A binder at this site had to cover a largely hydrophobic patch of strand and helix while also accommodating histidines, a glutamate and the exposed backbone of neighbouring loops. Burying nonpolar surface pays only if the polar groups buried with it find partners. The target was a transposase IS200-like domain-containing protein from Acidobacteriota.

Target sequence: MSKTWDDNTFPMAYLVTFRTYGTWLHGDKRGSVSRHQNRFRSPRLPENSVMEHQHASKLKSPPVRLDAKDRRVVENAIREVCKHRGWHIHAINVRTNHVHVVVVVGAIGPDGVLRDFKAYTTRALRNAGYWKHEHSPWVDGGSNRYLWNEESVWYACDYVLNGQGDDLPNF

Starting design, a 67-residue minibinder: SRRRKEEIFEEYARKFGVDRDPDAYHLFGIYFERLLLNPKITEEELREMLERRGKFTVRAIAFTRRQ

Structure prediction before any mutation:
């Protein structure tokens, strides 16, 4: 069995994705629309799935939605940790409820990358005074897709930059 | 040897103008180090891959800077 340092063990890049606390992976498209949905959180209980009701009843805080200032802090923190680690970002998109990064790292697995991104962004949000809870603003885990060839890297970059929906407001 | 493979890397870095751009040089270096994880890579294979990765590196840096 080849070891992890085999030249076919490490892809050209990873597509790293992680989501904000209290948001559904497959659920509420309304959550990506505006802060207006957060305003209607209470009225939307009749429309929520059983799974959403169970999650809402256990939340330590309202679902996290990143406004423009939050998104700038998150992006800057990701760029800073990448600079510190010697990693290269091909594409990044910080949305209201999730983050996508196409990143090139050295010969390491993607779990450390995801962990660093969450830790540095959480610390940055707290230092800015934008996150004051003791729990993470992020859902546990995330997605790490291996991008083995140049075409996959470009497709992922296009997905990250152009496939995420409309431009977000500066607020 | 490692030294010889580094000489080949520098040859390709110059070929693509990557040696003059710290960001591009760094990225190209990441791909070079990954290629060396295969201790059986031949000089012919290394040259072929550095050609591909050099072209990709130039394109990737230009893409990143347009954002």
């Amino acid at each position: 069995m080849s070891k992890t340092w085999d030249d076919n063990t490490f892809p050209m890049a990873y597509l790293v994705t992680f989501r904000t606390y209290g948001t559904w992976l497959h659920g509420d498209k309304r959550g990506s629309v505006s802060r207006h949905q957060n305003r209607f959180r209470s009225p939307r209980l009749p429309e929520n799935s059983v799974m959403e009701h169970q999650h809402a009843s256990k939340l330590k805080s309202p679902p996290v939605r990143l406004d423009a200032k939050d998104r700038r802090v998150v992006e800057n923190a990701i760029r800073e940790v990448c600079k510190h680690r010697g990693w290269h970002i091909h594409a990044i998109n910080v949305r209201t409820n999730h983050v996508h990064v196409v990143v090139v790292v050295g010969a390491i697995g993607p779990d450390g990358v995801l962990r660093d991104f969450k830790a540095y962004t959480t610390r940055a949000l707290r230092n800015a005074g934008y996150w004051k809870h003791e729990h993470s603003p992020w859902v546990d885990g995330g997605s790490n897709r291996y991008l083995w060839n140049e075409e996959s890297v470009w497709y992922a970059c296009d997905y990250v930059l152009n496939g995420q929906g409309d431009d977000l407001p500066n607020f | 040897s490692r030294r010889r493979k580094e000489e080949i890397f520098e040859e390709y870095a110059r070929k693509f103008g990557v040696d003059r751009d710290p960001d591009a040089y760094h990225l190209f270096g990441i791909y070079f180090e990954r290629l060396l994880l295969n201790p059986k890579i031949t000089e012919e294979e290394l040259r072929e891959m550095l050609e591909r990765r050099g072209k990709f590196t130039v394109r990737a840096i230009a893409f990143t800077r347009r954002q």

All structures and binding effects were predicted by computer, not measured. The binder's second helix lay against the target's Phe10, Met12, Gly86 and Val104, and its third ran past His88, His90, Glu150 and Trp154. Each design was made from, and compared with, the best so far, called the parent sequence.

## Design 1: R34Q

The binder's Arg34 hydrogen-bonded to the backbone of the target's Pro11, Met12 and Val105 and packed against Met12. The R34Q variant's predicted grip was far looser, and no reliable bound structure emerged. Glutamine is shorter and uncharged, and in this background it apparently could not replace arginine as a bridge between those backbone segments.

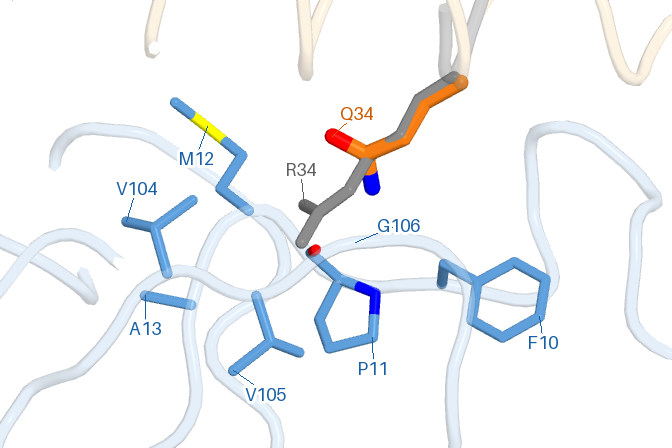
R34Q overlaid on the parent's pose near Pro11, Met12 and Val105, with the old side chain gray, the new one orange and target residues blue. In every panel, a dashed line is a polar contact in that particular model; the description keeps to bonds found in a majority of the models.

## Design 2: H26N and R34Q

R34Q was next paired with a change at the binder's His26, which rested on the target's Gly86 and hydrogen-bonded to its backbone. The predicted consequence was greatly weakened binding, with no convincing pose. R34Q had done as much alone, so this said little about Asn26.

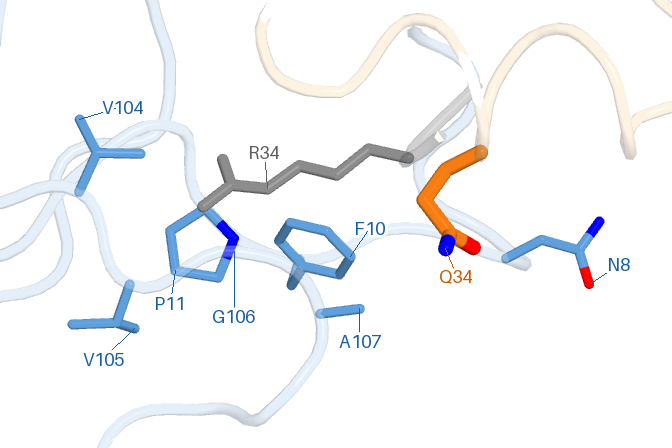
R34Q near the target's Phe10, Pro11 and Val105.

## Design 3: F56M

The binder's Phe56 sat among the target's Met12, His90, Glu150, Val153 and Trp154. Given F56M, predicted binding dropped. Methionine kept Met12, Glu150 and Val153 but missed His90 and Trp154, and the binder's Tyr31 lost its hold on Met12. A thin, flexible chain probably filled this hollow less well than a broad ring.

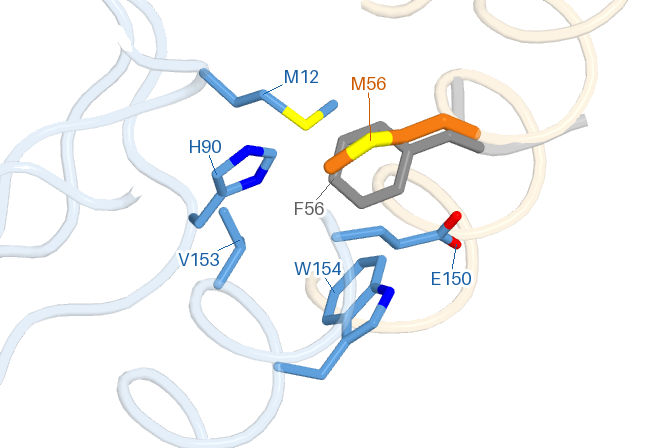
F56M among the target's Met12, His90, Glu150, Val153 and Trp154.

## Design 4: H26N and L37R

These changes replaced the histidine on the target's Gly86 and the leucine packed against its Phe10. The prediction flagged a large affinity loss, and the binder's placement became uncertain. Either change could have been responsible, although H26N had now appeared in two designs that would not dock.

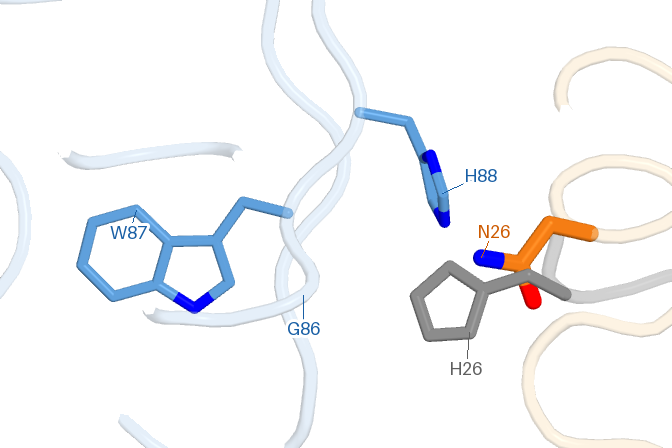
H26N beside the target's Gly86, Trp87 and His88.

## Design 5: R34Q and L37R

Here the arginine bonded to the target's backbone and the leucine on its Phe10 were changed together. This variant's modelled grip was tighter, and it became the parent sequence. Gln34 hydrogen-bonded to the Pro11 backbone, and both new side chains packed against Phe10. Since R34Q alone had been so damaging, Arg37 evidently compensated, perhaps by restoring positive charge one helical turn away while its long stem preserved the packing.

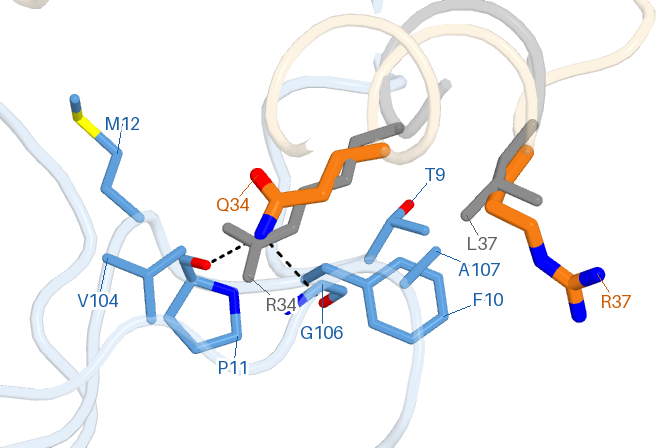
R34Q and L37R near the target's Phe10, Pro11 and Met12.

## Design 6: Y31L and Q67M

The binder's Tyr31 packed against the target's Met12 and Val104 and hydrogen-bonded to the Met12 backbone, while Gln67 touched Leu161. The computed consequence was weakened binding. Met67 still touched Leu161, but Leu31 kept only the Met12 packing. Gln34 also left Phe10, although the binder's Arg52 gained a salt bridge to Glu150. Losing tyrosine's reach seemed the likelier cause, but neither change was tested alone.

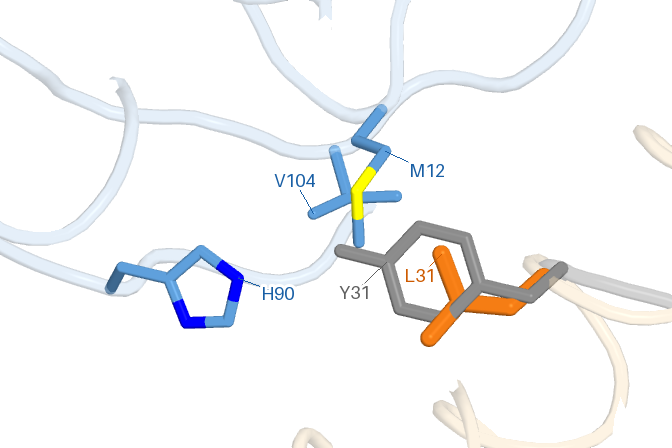
Y31L against the target's Met12, His90 and Val104.

## Design 7: L27Q and L35F

The binder's Leu27 lay against the target's His88 and Val104, whereas Leu35 had no lasting contact. With L27Q and L35F, predicted binding fell steeply and no dependable complex formed. An amide would suit that nonpolar contact poorly, though the bulkier Phe35 might also have disturbed the binder's fold.

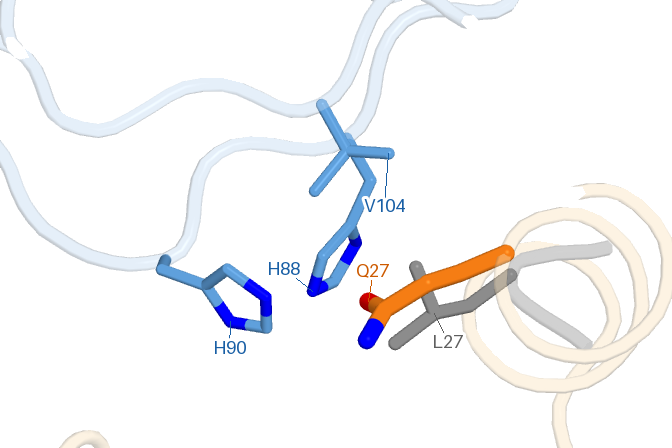
L27Q near the target's His88, His90 and Val104.

## Design 8: H26N

The histidine on the target's Gly86 was now changed by itself. The model flagged a severe affinity loss and could not place the binder with confidence. Asparagine can also donate a hydrogen bond, so the ring's reach and flat packing face were probably what mattered.

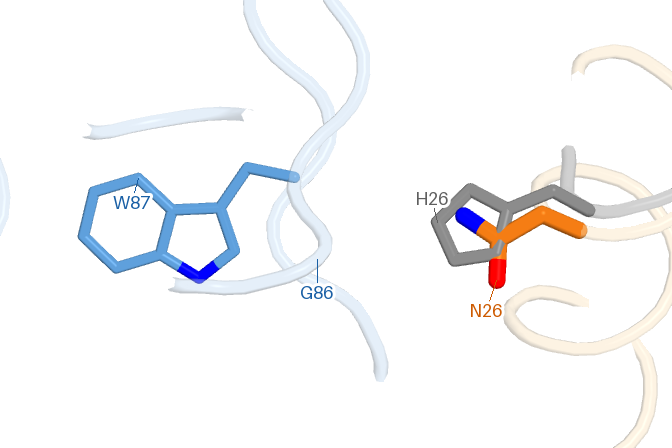
H26N overlaid on the parent's pose beside the target's Gly86 and Trp87.

## Design 9: E45D and F56L

The binder's Glu45 made no persistent contact, while Phe56 filled the hollow between the target's Met12 and Trp154. The variant's predicted grip was much looser, with no settled binding mode. Leucine may have left the hollow underfilled, as methionine seemed to, but aspartate could also have destabilized the helix.

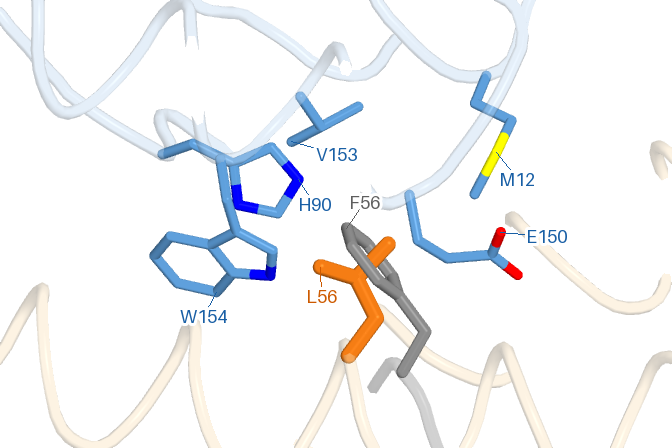
F56L among the target's Met12, His90, Val153 and Trp154.

## Design 10: L27K

This time the leucine against the target's His88 and Val104 was changed alone. The expected consequence was sharply weakened binding, and no credible pose remained. Burying a charge against valine is costly, and together with the glutamine design this suggested that position 27 needed a hydrophobe.

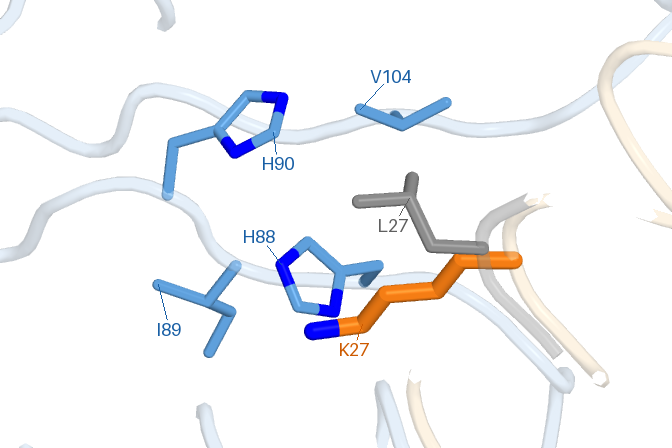
L27K overlaid on the parent's pose near the target's His88, His90 and Val104.

## Design 11: Y31D

The binder's Tyr31 spanned the target's Met12 and Val104. Given Y31D, modelled binding dropped a long way, leaving no trustworthy complex. Aspartate probably did double harm, removing the ring's packing and setting a short, charged group against nonpolar side chains.

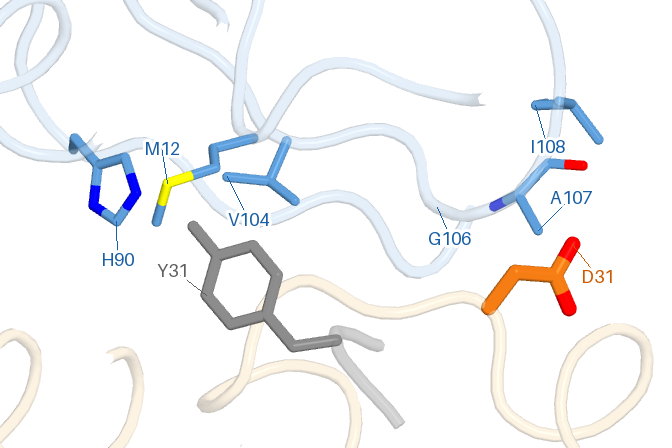
Y31D overlaid on the parent's pose near the target's Met12, His90 and Val104.

## Design 12: E33Q and F56L

The change at Phe56, in the target's Met12–Trp154 hollow, returned alongside one at the binder's Glu33, which had no regular partner. The prediction flagged a heavy affinity loss, again without a clear pose. Two such results with different companions pointed to F56L, without strictly isolating it.

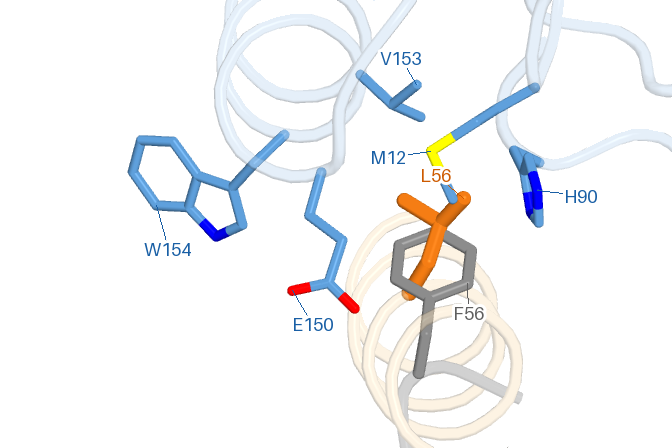
F56L with the target's Met12, His90, Glu150 and Trp154.

## Design 13: M49R and R52K

The binder's Met49 had no stable contact, and Arg52 only grazed the target's Glu150. The variant's computed grip was far looser, and its position was unresolved. Such sparse contacts did not explain the loss.

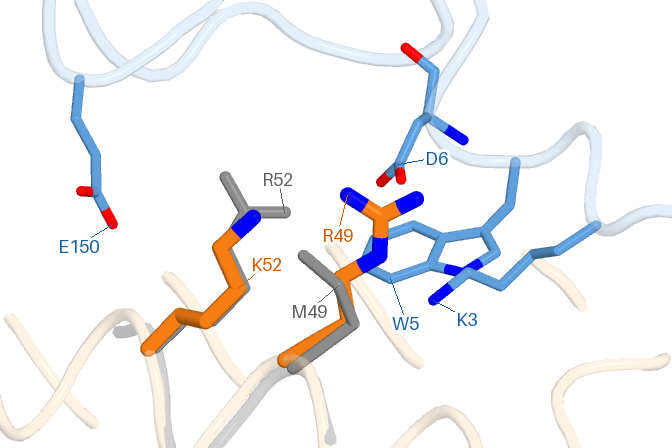
M49R and R52K overlaid on the parent's pose near the target's Lys3, Trp5, Asp6 and Glu150.

## Design 14: M49Q

Met49, with no consistent partner on the target, was then changed alone. The predicted consequence was weakened binding. Gln49 found no partner either, but the binder's Arg59 left the target's Trp154 for a salt bridge with Glu150. Methionine may have helped seat the third helix indirectly.

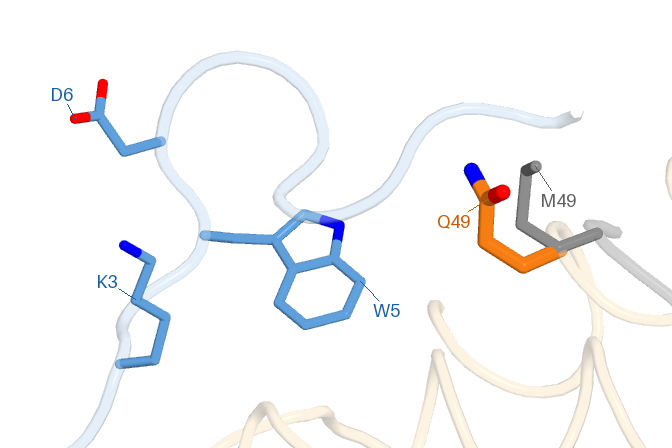
M49Q near the target's Lys3, Trp5 and Asp6.

## Design 15: R37A and M49K

The binder's Arg37, packed against the target's Phe10, was changed together with the noncontacting Met49. Predicted binding dropped sharply, and no pose was well supported. Alanine was presumably too short to cover Phe10, but position 49 had already proved sensitive, so the blame could not be divided.

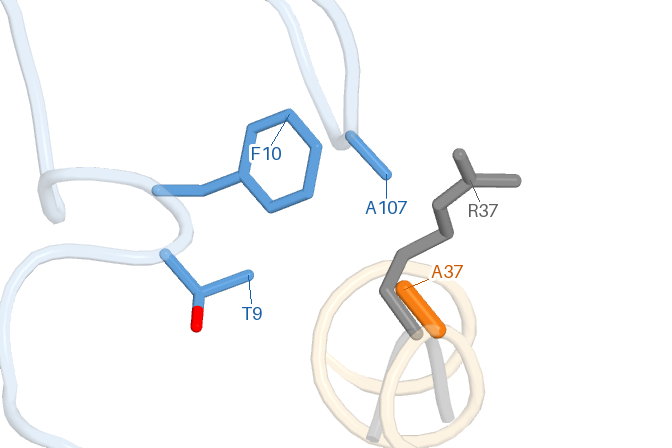
R37A overlaid on the parent's pose near the target's Thr9, Phe10 and Ala107.

## Design 16: R37A and A62E

The arginine on the target's Phe10 was shortened again, now with a change at the binder's Ala62, which made no steady contact. The model flagged a major affinity loss and gave no reliable placement. The shared R37A was the natural suspect, though Glu62 could have contributed.

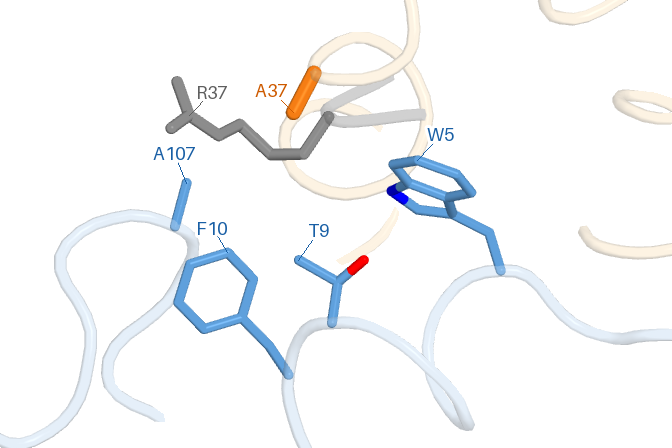
R37A near the target's Trp5, Thr9, Phe10 and Ala107.

## Design 17: T64E

In the parent sequence, the binder's Thr64 only brushed the target's His88, Ile89 and His90. The T64E variant's predicted grip was far tighter, and it became the new parent sequence. Glu64 hydrogen-bonded to both histidines and packed against His90, probably because its longer chain brought a good acceptor within reach of both rings.

The rest of the interface shifted too. Gln34 left Phe10 to pack on the target's Met12 and bond to its backbone, a bond that Tyr31 gave up. The binder's Arg52 settled against Glu150, and Phe63 lost touch with Cys157.

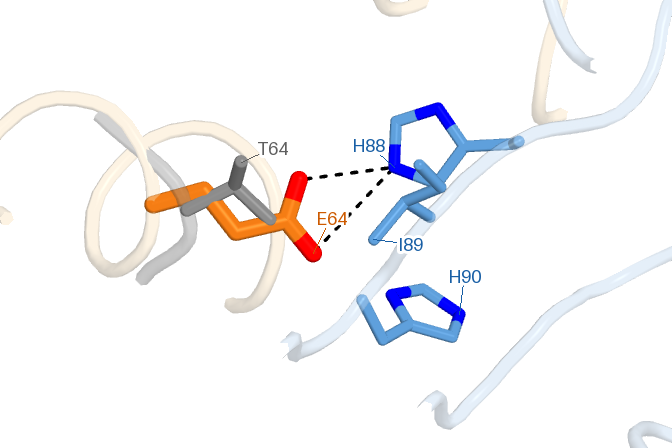
T64E beside the target's His88, Ile89 and His90.

## Design 18: F63L

The binder's Phe63 lay across the target's Trp154 and Leu161. Given F63L, predicted binding stayed about level, and the parent sequence was kept. Leucine retained Trp154 but not Leu161, and Gln34 lost a hydrogen bond to the target's Gly106 backbone. Covering the tryptophan was apparently enough here.

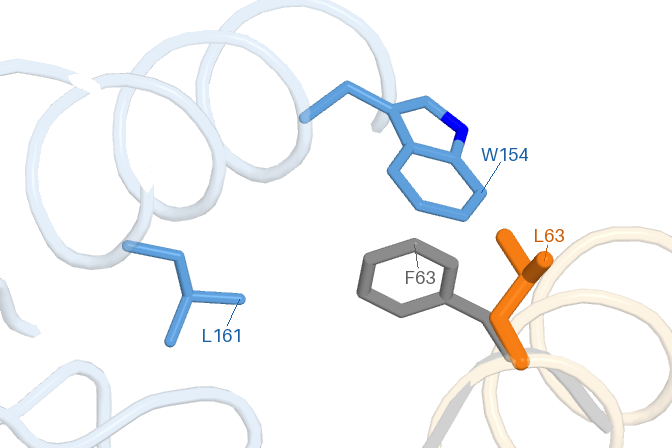
F63L against the target's Trp154 and Leu161.

## Design 19: R37L and R53F

The binder's Arg37 touched the target's Phe10 and Ala107, while Arg53 packed against Met12 and formed a salt bridge with Glu150. The prediction flagged little or no change in affinity, and the pair was not adopted. Leu37 kept only Ala107, while Phe53 covered Phe10 and Met12. Gln34 traded its Pro11 and Met12 contacts for Phe10, Tyr31 regained its bond to the Met12 backbone, and the binder's Glu44 touched the target's Met1. New packing may have offset the lost polar contacts, and arginine at 37 was dispensable in this setting.

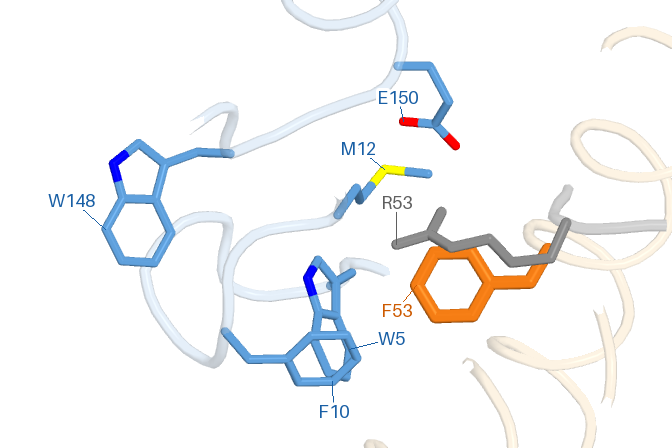
R53F near the target's Phe10, Met12 and Glu150.

## What the target wanted

The best design was design 17, carrying R34Q, L37R and T64E. It had a confidently modelled interface and was predicted to bind far better than the starting design.

Final sequence: SRRRKEEIFEEYARKFGVDRDPDAYHLFGIYFEQLLRNPKITEEELREMLERRGKFTVRAIAFERRQ

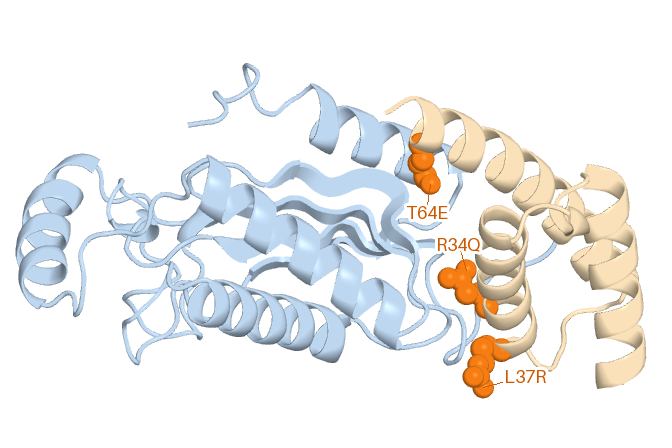
The final complex, with the target pale blue, the binder pale orange and the side chains that differ from the start as orange spheres.

The predictions favored a hydrophobic centre, with the binder's Leu27 and Tyr31 over the target's Val104 and the ring of Phe56 between Met12 and Trp154. Around it they favored polar groups with enough reach, namely His26 at the Gly86 backbone and, above all, Glu64 at His88 and His90. Gln34 suited the backbone around Pro11 and Met12, but only with supporting changes, such as Arg37 against Phe10. Position 63 accepted phenylalanine or leucine on Trp154, and the Arg53 salt bridge to Glu150 could be given up when Phe53 and Leu37 came in together.

The predictions argued against charge at 27 or 31, asparagine at 26, nonaromatic replacements at 56 and probably alanine at 37. They also disfavored polar replacements for Met49, even though it made no steady contact with the target.